# Side-chain swaps in a nanobody against an XRE family transcriptional regulator

The target was an XRE family transcriptional regulator.

Target sequence: MDKDLAHRNILSRFYQALDDLIAKKIIRGVNTYCRLYGIDRRNLTKQREDLSRSIFDVSWLVPLVSVYNISATWLLTGTGEMYT

Starting nanobody, numbered sequentially rather than by an antibody scheme: QVQLVESGGGVVQPGRSLRLSCAASGSVSSIGLMGWYRQAPGKQRELVASILVLVGSTNYADSVKGRFTISRDNSKNTMYLQMNSLKPEDTAVYYCYALLRGGRTYDDDGGGAYWGQGTQVTVSS

Here is the predicted structure of the unmutated complex.
């Protein structure tokens, strides 16, 4: 497994899902996600600017699955639908 | 439709403890996140603590870390906030809130949350 490619692809899907929640007005913005789930907004922004960085915390993915019905399979593999 | 009822507020001296409760009823199986906000006079409402219902992960405002503990009893659909080492700065109305899983649209004032009516906590010598 190419660890760098898997890392970048998972993060790309994380940001895609976050952007989709904002576009659908399910959450108000990135700051809302960070505040509710205890994520450092600067780190989230820095990680987005360079997906190859290792600033991200795997826990950033959890609310997408547990609250917003984003598919864990899709997040980790890119297969199936974005939403469950 | 979820109803939230807070209890446990009161007047206490600095350094003392209180425990808030929030009982949820209605469509409780659909709740994805529960938590506490507070609002002091003349201040904006701020998040105090939250808990992800499915996985049990918690989050706290920096101002309360190490002093407050959020927990939930799944069998009673009741969330708690244990508030230790209370300070005058903790004086506020405390609101229970809940977000349903898979929400589609936020309203302009709360991001699609259900809110309790609030319970007053006053820390005063």
């Amino acid at each position: 497994m190419d660890k760098d490619l898997a890392h970048r692809n998972i993060l790309s899907r994380f940001y895609q899902a976050l952007d989709d929640l904002i576009a659908k007005k399910i959450i108000r913005g990135v700051n809302t996600y960070c505040r509710l789930y205890g994520i450092d907004r600067r780190n989230l922004t820095k990680q987005r600017e360079d997906l190859s960085r290792s600033i991200f915390d795997v826990s950033w993915l959890v609310p997408l699955v547990s609250v917003y019905n984003i598919s864990a399979t899709w997040l980790l593999t890119g297969t199936g639908e974005m939403y469950t | 439709q979820v109803q939230l009822v807070e209890s446990g507020g009161g007047v206490v001296q600095p350094g003392r403890s209180l425990r808030l409760s929030c009982a949820a009823s209605g469509s409780v199986s659909s709740i994805g996140l529960m938590g506490w906000y507070r609002q002091a006079p003349g201040k904006q409402r701020e998040l105090v603590a939250s808990i992800l219902v499915l996985v049990g992960s918690t989050n706290y405002a920096d101002s309360v870390k190490g002093r407050f503990t959020i927990s939930r009893d799944n069998s009673k659909n009741t969330m708690y906030l244990q508030m230790n080492s209370l300070k005058p700065e903790d004086t506020a109305v405390y609101y229970c809130y809940a977000l349903l899983r898979g929400g589609r649209t936020y309203d302009d004032d709360g991001g699609g949350a259900y809110w309790g009516q609030g319970t007053q906590v006053t820390v005063s010598s």

All structures and changes in binding described here were computed predictions, and none was checked by experiment.

## 1. A113S

The nanobody's A113, in CDR3, had no consistent contact with the target. Computed binding went up when it became serine. S113 made no lasting contact either, although elsewhere binder L33 gained packing against target L36 and binder V55 loosened from target V62. The contacts did not explain the gain, which may have been indirect. This variant became the template, the design on which further swaps were made.

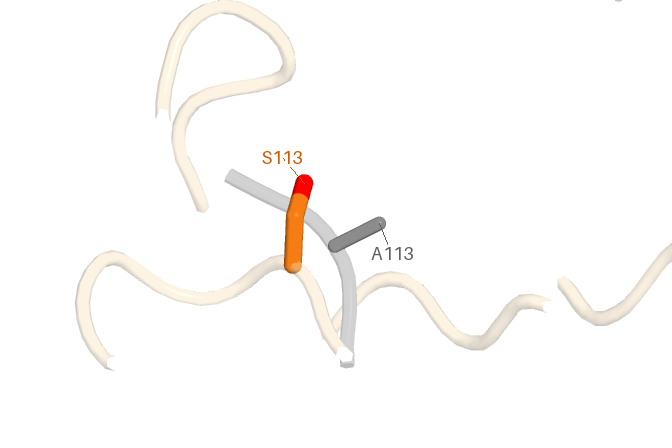
A113S, with the old side chain in gray and the new one in orange; target residues, blue in these close-ups, are too distant to appear here. Throughout, dashed lines are the polar contacts of just the one model drawn; the text follows the consensus of the predictions, so the two can differ.

## 2. L99F

Phenylalanine replaced the CDR3 leucine that rested against target V67 and Y68. The variant was expected to be a weaker binder than the template. F99 kept both partners, but binder R104 lost its hold on target K24 and K25. The ring may have shifted the loop without adding anything in return.

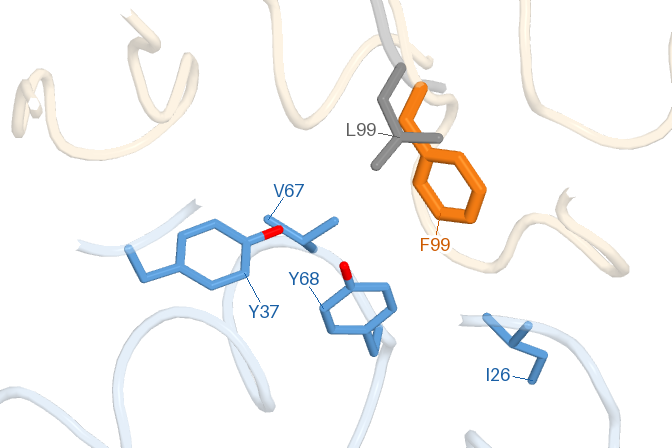
L99F with target I26, Y37, V67 and Y68.

## 3. R104W

In the template, CDR3 residue R104 hydrogen-bonded to the backbone of target K24 and K25 and lay against K25. Swapping it for tryptophan was predicted to be strongly deleterious. W104 packed against target I26 instead, and the hydrogen bonds were gone. A long, flexible hydrogen-bond donor probably suited this stretch of backbone better than a rigid ring did.

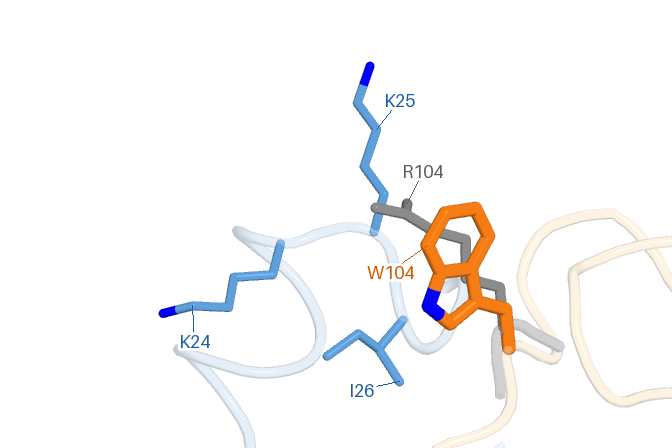
R104W beside target K24, K25 and I26.

## 4. R104P

The same arginine, with its bonds to the backbone of target K24 and K25, was next changed to proline. Computed binding went down. P104 only grazed target K25 and I26. Contacts also shifted elsewhere: binder L52, R101 and T105 gained packing, while L33, N59 and L99 each gave up part of their hold. Proline cannot donate a hydrogen bond and restricts the backbone, and either property could have mattered.

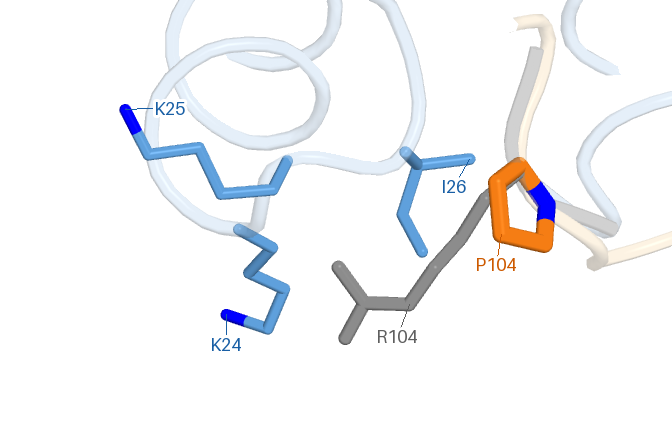
R104P with target K24, K25 and I26.

## 5. R101F

CDR3 residue R101, which only brushed target S66, V67 and N69, became phenylalanine. The swap was expected to reduce affinity sharply. The variant could not be placed reliably on the target, and arginine's light contacts did not account for so large an effect. The position may have needed a flexible, water-compatible side chain.

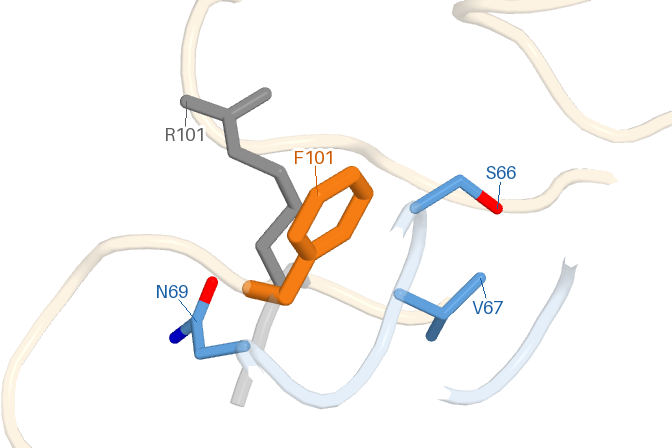
R101F, laid onto the template's pose, near target S66, V67 and N69.

## 6. L99I

Binder L99, packed against target V67 and Y68, was swapped for its isomer isoleucine. This was predicted to be deleterious. I99 contacted target L36 in place of those partners, binder L33 lost its own contact with L36, and binder R104 lost its bond to target K24. Since the two side chains are similarly hydrophobic, shape was the likely cause: isoleucine branches closer to the backbone.

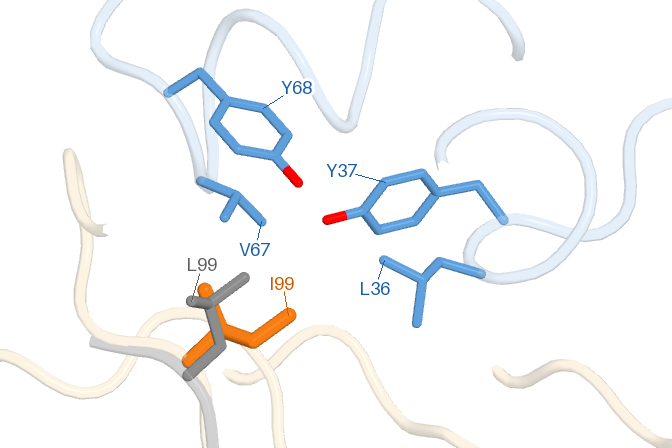
L99I among target L36, Y37, V67 and Y68.

## 7. L99H

Histidine then took the place of the same leucine against target V67 and Y68. Computed binding went down steeply. H99 made only glancing contact with the pair, and binder R104 no longer bonded to target K24. A small polar ring was probably a poor match for this hydrophobic patch.

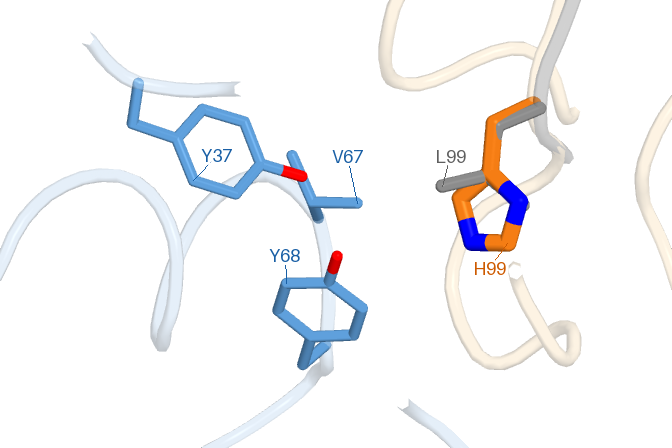
L99H with target Y37, V67 and Y68.

## 8. G32N

G32 in CDR1, in marginal contact with target V67, was changed to asparagine. The variant was expected to be a much weaker binder, and no trustworthy model of its complex emerged. Glycine fits tight spaces and allows unusual backbone angles, so adding a side chain may have crowded the site or distorted the loop.

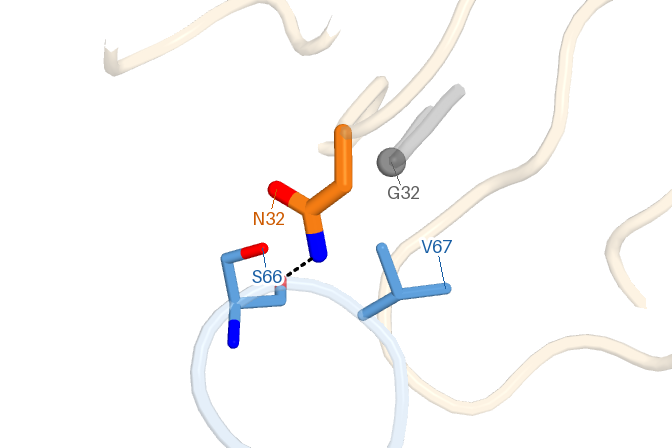
G32N near target S66 and V67.

## 9. L52Y

In CDR2, L52 lay against target Y37. A swap to tyrosine was predicted to be highly deleterious. The binding orientation became uncertain, leaving no new contacts to interpret. One plausible reading was that the ring was too bulky for the space beside target Y37.

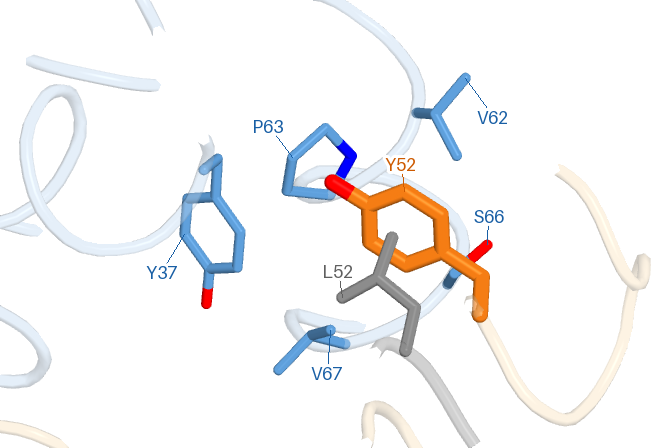
L52Y with target Y37, V62, P63, S66 and V67.

## 10. V55Y

Tyrosine replaced CDR2 residue V55, which just reached target V62. The swap was expected to reduce affinity. Y55 packed against target V62 and S66, but binder L54 lost its contact with S66, and binder R104 and T105 lost hydrogen bonds to target K24 and I26, respectively. The larger side chain apparently gained local contact at the expense of the wider fit.

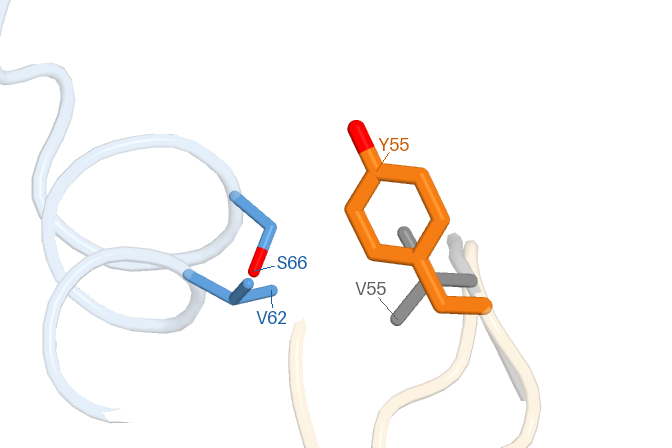
V55Y beside target V62 and S66.

## 11. Y106R

The nanobody's Y106, in CDR3, lightly touched target R28 and was changed to arginine. The predicted effect was neutral, so the template kept its tyrosine. R106 brought a positive charge close to that of target R28, while binder V55 and T105 gained packing on target V62 and L36, respectively. Those gains may have offset the repulsion, or water may have screened it.

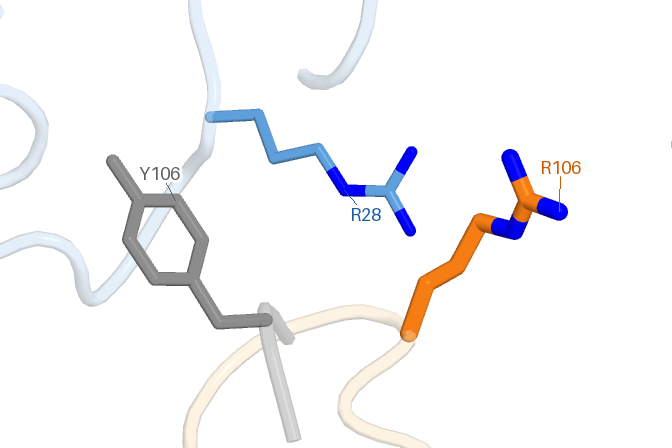
Y106R near target R28, with the template laid onto the variant's pose.

## 12. L52K

Lysine was swapped in for binder L52, the leucine resting on target Y37. Computed binding fell far below the template's, and the variant had no dependable bound structure. The likely cost was putting a positive charge against a largely nonpolar surface with no acidic partner.

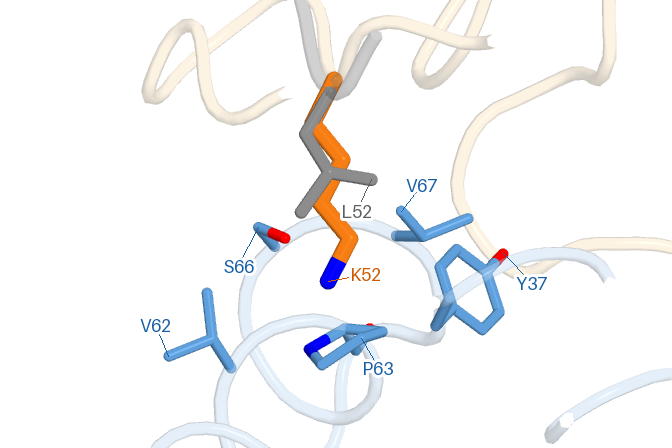
L52K, laid onto the template's pose, with target Y37, V62, P63, S66 and V67.

## 13. L99Y

Binder L99, still in contact with target V67 and Y68, became tyrosine. Computed binding stayed about level, and the swap was not kept. Y99 held both partners, and as with phenylalanine, binder R104 let go of target K24 and K25. This time, however, binder T105 packed against K25, binder Y106 formed a backbone hydrogen bond with it, and binder V55 settled onto target V62. These replacements may explain why tyrosine was tolerated better than phenylalanine.

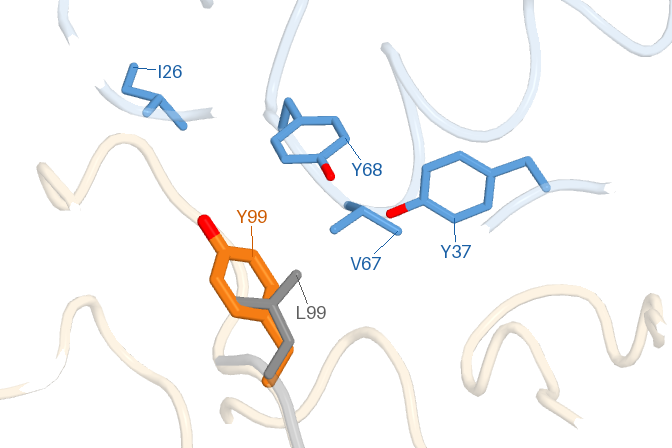
L99Y with target I26, Y37, V67 and Y68.

## 14. G102F

G102 in CDR3 formed a main-chain hydrogen bond with the backbone of target V67. With phenylalanine there, the nanobody was expected to be a far weaker binder. Its position on the target could not be modelled with confidence. The close approach of the two backbones probably left no room for a large side chain.

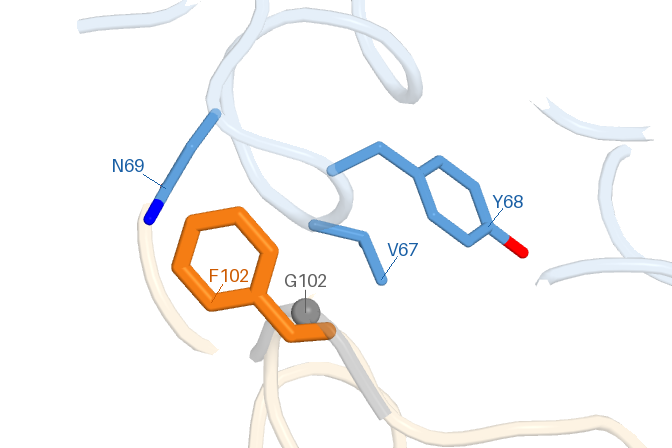
G102F near target V67, Y68 and N69.

## 15. R104E

Glutamate reversed the charge of binder R104, which bonded to the backbone of target K24 and K25. The change was predicted to be deleterious. E104 scarcely reached target K25 and I26, although binder V55 gained packing on target V62. A carboxylate cannot donate hydrogen bonds to backbone carbonyls, which probably made it a poor substitute here.

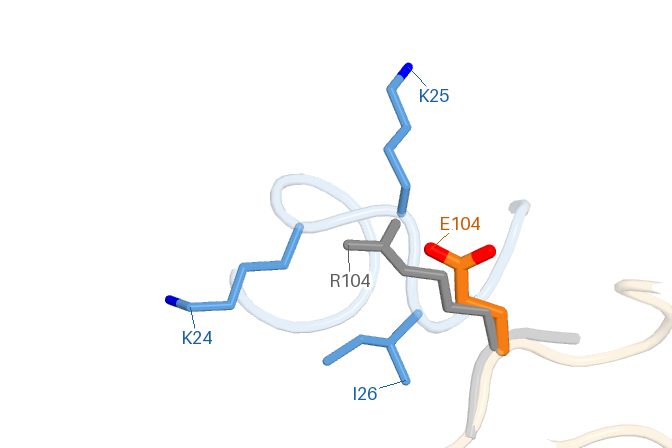
R104E beside target K24, K25 and I26.

## 16. L52Q

Binder L52, whose packing partner was target Y37, was swapped for glutamine. This variant was expected to be a stronger binder. Q52 kept that contact, reached target P63 and V67, and hydrogen-bonded to target S66. Binder L33 also gained target V67, and binder V55 gained target V62 and S66.

Slimmer than tyrosine and uncharged unlike lysine, glutamine seemed to fit the space while satisfying a hydroxyl at its edge. Binder R104 lost its hydrogen bonds to target K24 and K25, suggesting that they were dispensable when other contacts compensated. The template now carried A113S and L52Q.

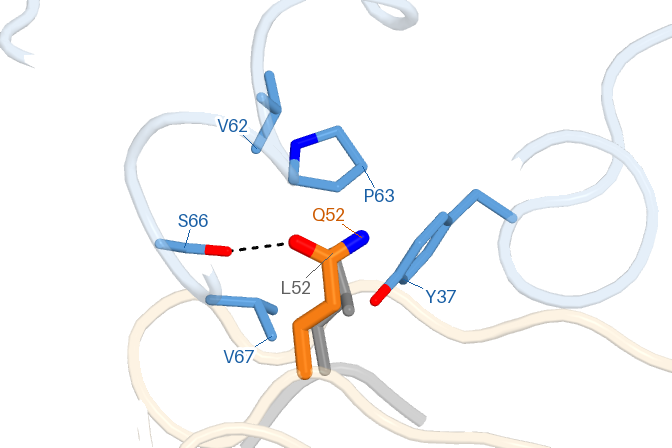
L52Q among target Y37, V62, P63, S66 and V67.

## 17. T105V

CDR3 residue T105 bonded to the backbone of target I26 through both its main chain and its side chain, and it touched target T32. Replacing it with valine was expected to enhance affinity. V105 kept the main-chain bond and packed against target I27, T32, L36 and Y68. Valine has nearly the shape of threonine, with a methyl in place of the hydroxyl, so better packing in this mostly hydrophobic site probably outweighed the lost bond. T105V joined the template.

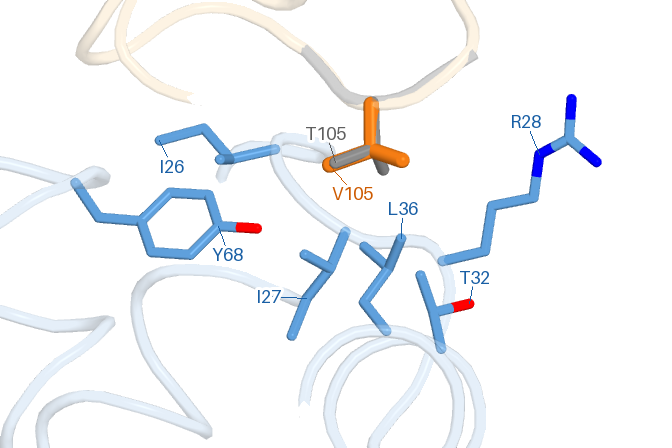
T105V with target I26, I27, R28, T32, L36 and Y68.

## 18. R101K

Lysine replaced binder R101, which still only skimmed target S66, V67 and N69. The swap was predicted to be neutral and was not carried forward. K101 made the same faint contacts. Set beside the phenylalanine variant, this suggested that a flexible, charged side chain mattered more than arginine's particular shape.

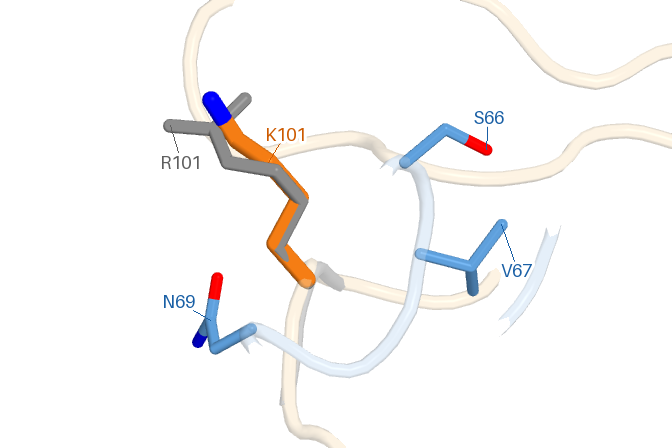
R101K near target S66, V67 and N69.

## 19. G103Q

G103 in CDR3, in slight contact with target I26 and Y68, became glutamine. Computed binding dropped markedly. Q103 merely brushed target I26, and binder V105 lost its packing on target T32, L36 and Y68, although binder Y106 gained target K25 and I27. The glycine probably allowed the loop shape that seated V105, and it stayed in the template.

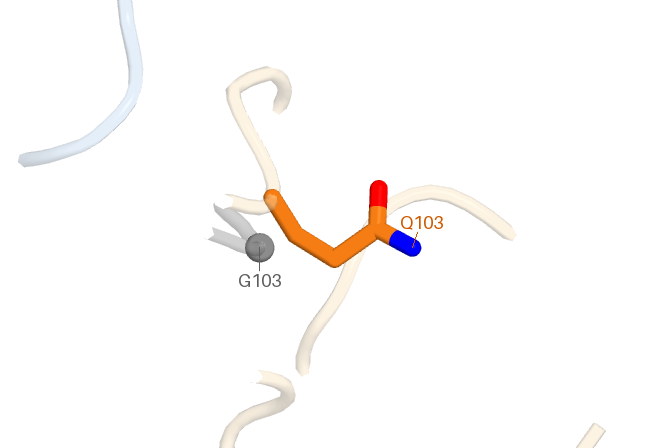
G103Q, with no target residue near enough to be drawn.

## The final design and what the predictions favored

The best design was variant 17, which combined A113S, L52Q and T105V. It was expected to be a much stronger binder than the starting nanobody, and its interface was modelled with confidence.

Final sequence: QVQLVESGGGVVQPGRSLRLSCAASGSVSSIGLMGWYRQAPGKQRELVASIQVLVGSTNYADSVKGRFTISRDNSKNTMYLQMNSLKPEDTAVYYCYALLRGGRVYDDDGGGSYWGQGTQVTVSS

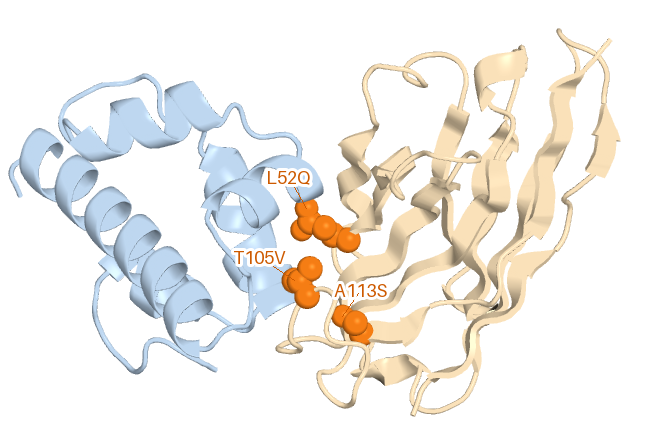
The final complex, with the target in pale blue, the nanobody in pale orange and the side chains changed by A113S, L52Q and T105V as orange spheres.

The predictions favored compact hydrophobic side chains on the target's nonpolar surface. Binder L33 covered target L36, Y37 and V67, while binder V105 sat among target I27, T32, L36 and Y68. Binder L99 met target Y68, and binder L54 and V55 lay along target V62 and S66. At position 99, leucine or tyrosine fared better than phenylalanine, isoleucine or histidine.

Hydrogen bonds complemented this packing. Binder position 52 did best with a slender, neutral polar side chain that could reach target S66. Binder S50 and N59, which were never varied, held the target backbone around R35 and L36, and the main chains of binder G102 and V105 paired with target V67 and I26, respectively. Elsewhere in the nanobody, the predictions favored arginine at 104, arginine or lysine at 101 and, for no evident reason, serine at 113. Position 106 accepted either tyrosine or arginine.

The predictions argued against replacing the nanobody's glycines at 32, 102 and 103, placing lysine at 52, or putting aromatic rings at 52, 55, 101 or 104. At the interface, they favored modest changes in size that matched the local chemistry and kept the loops seated on the target.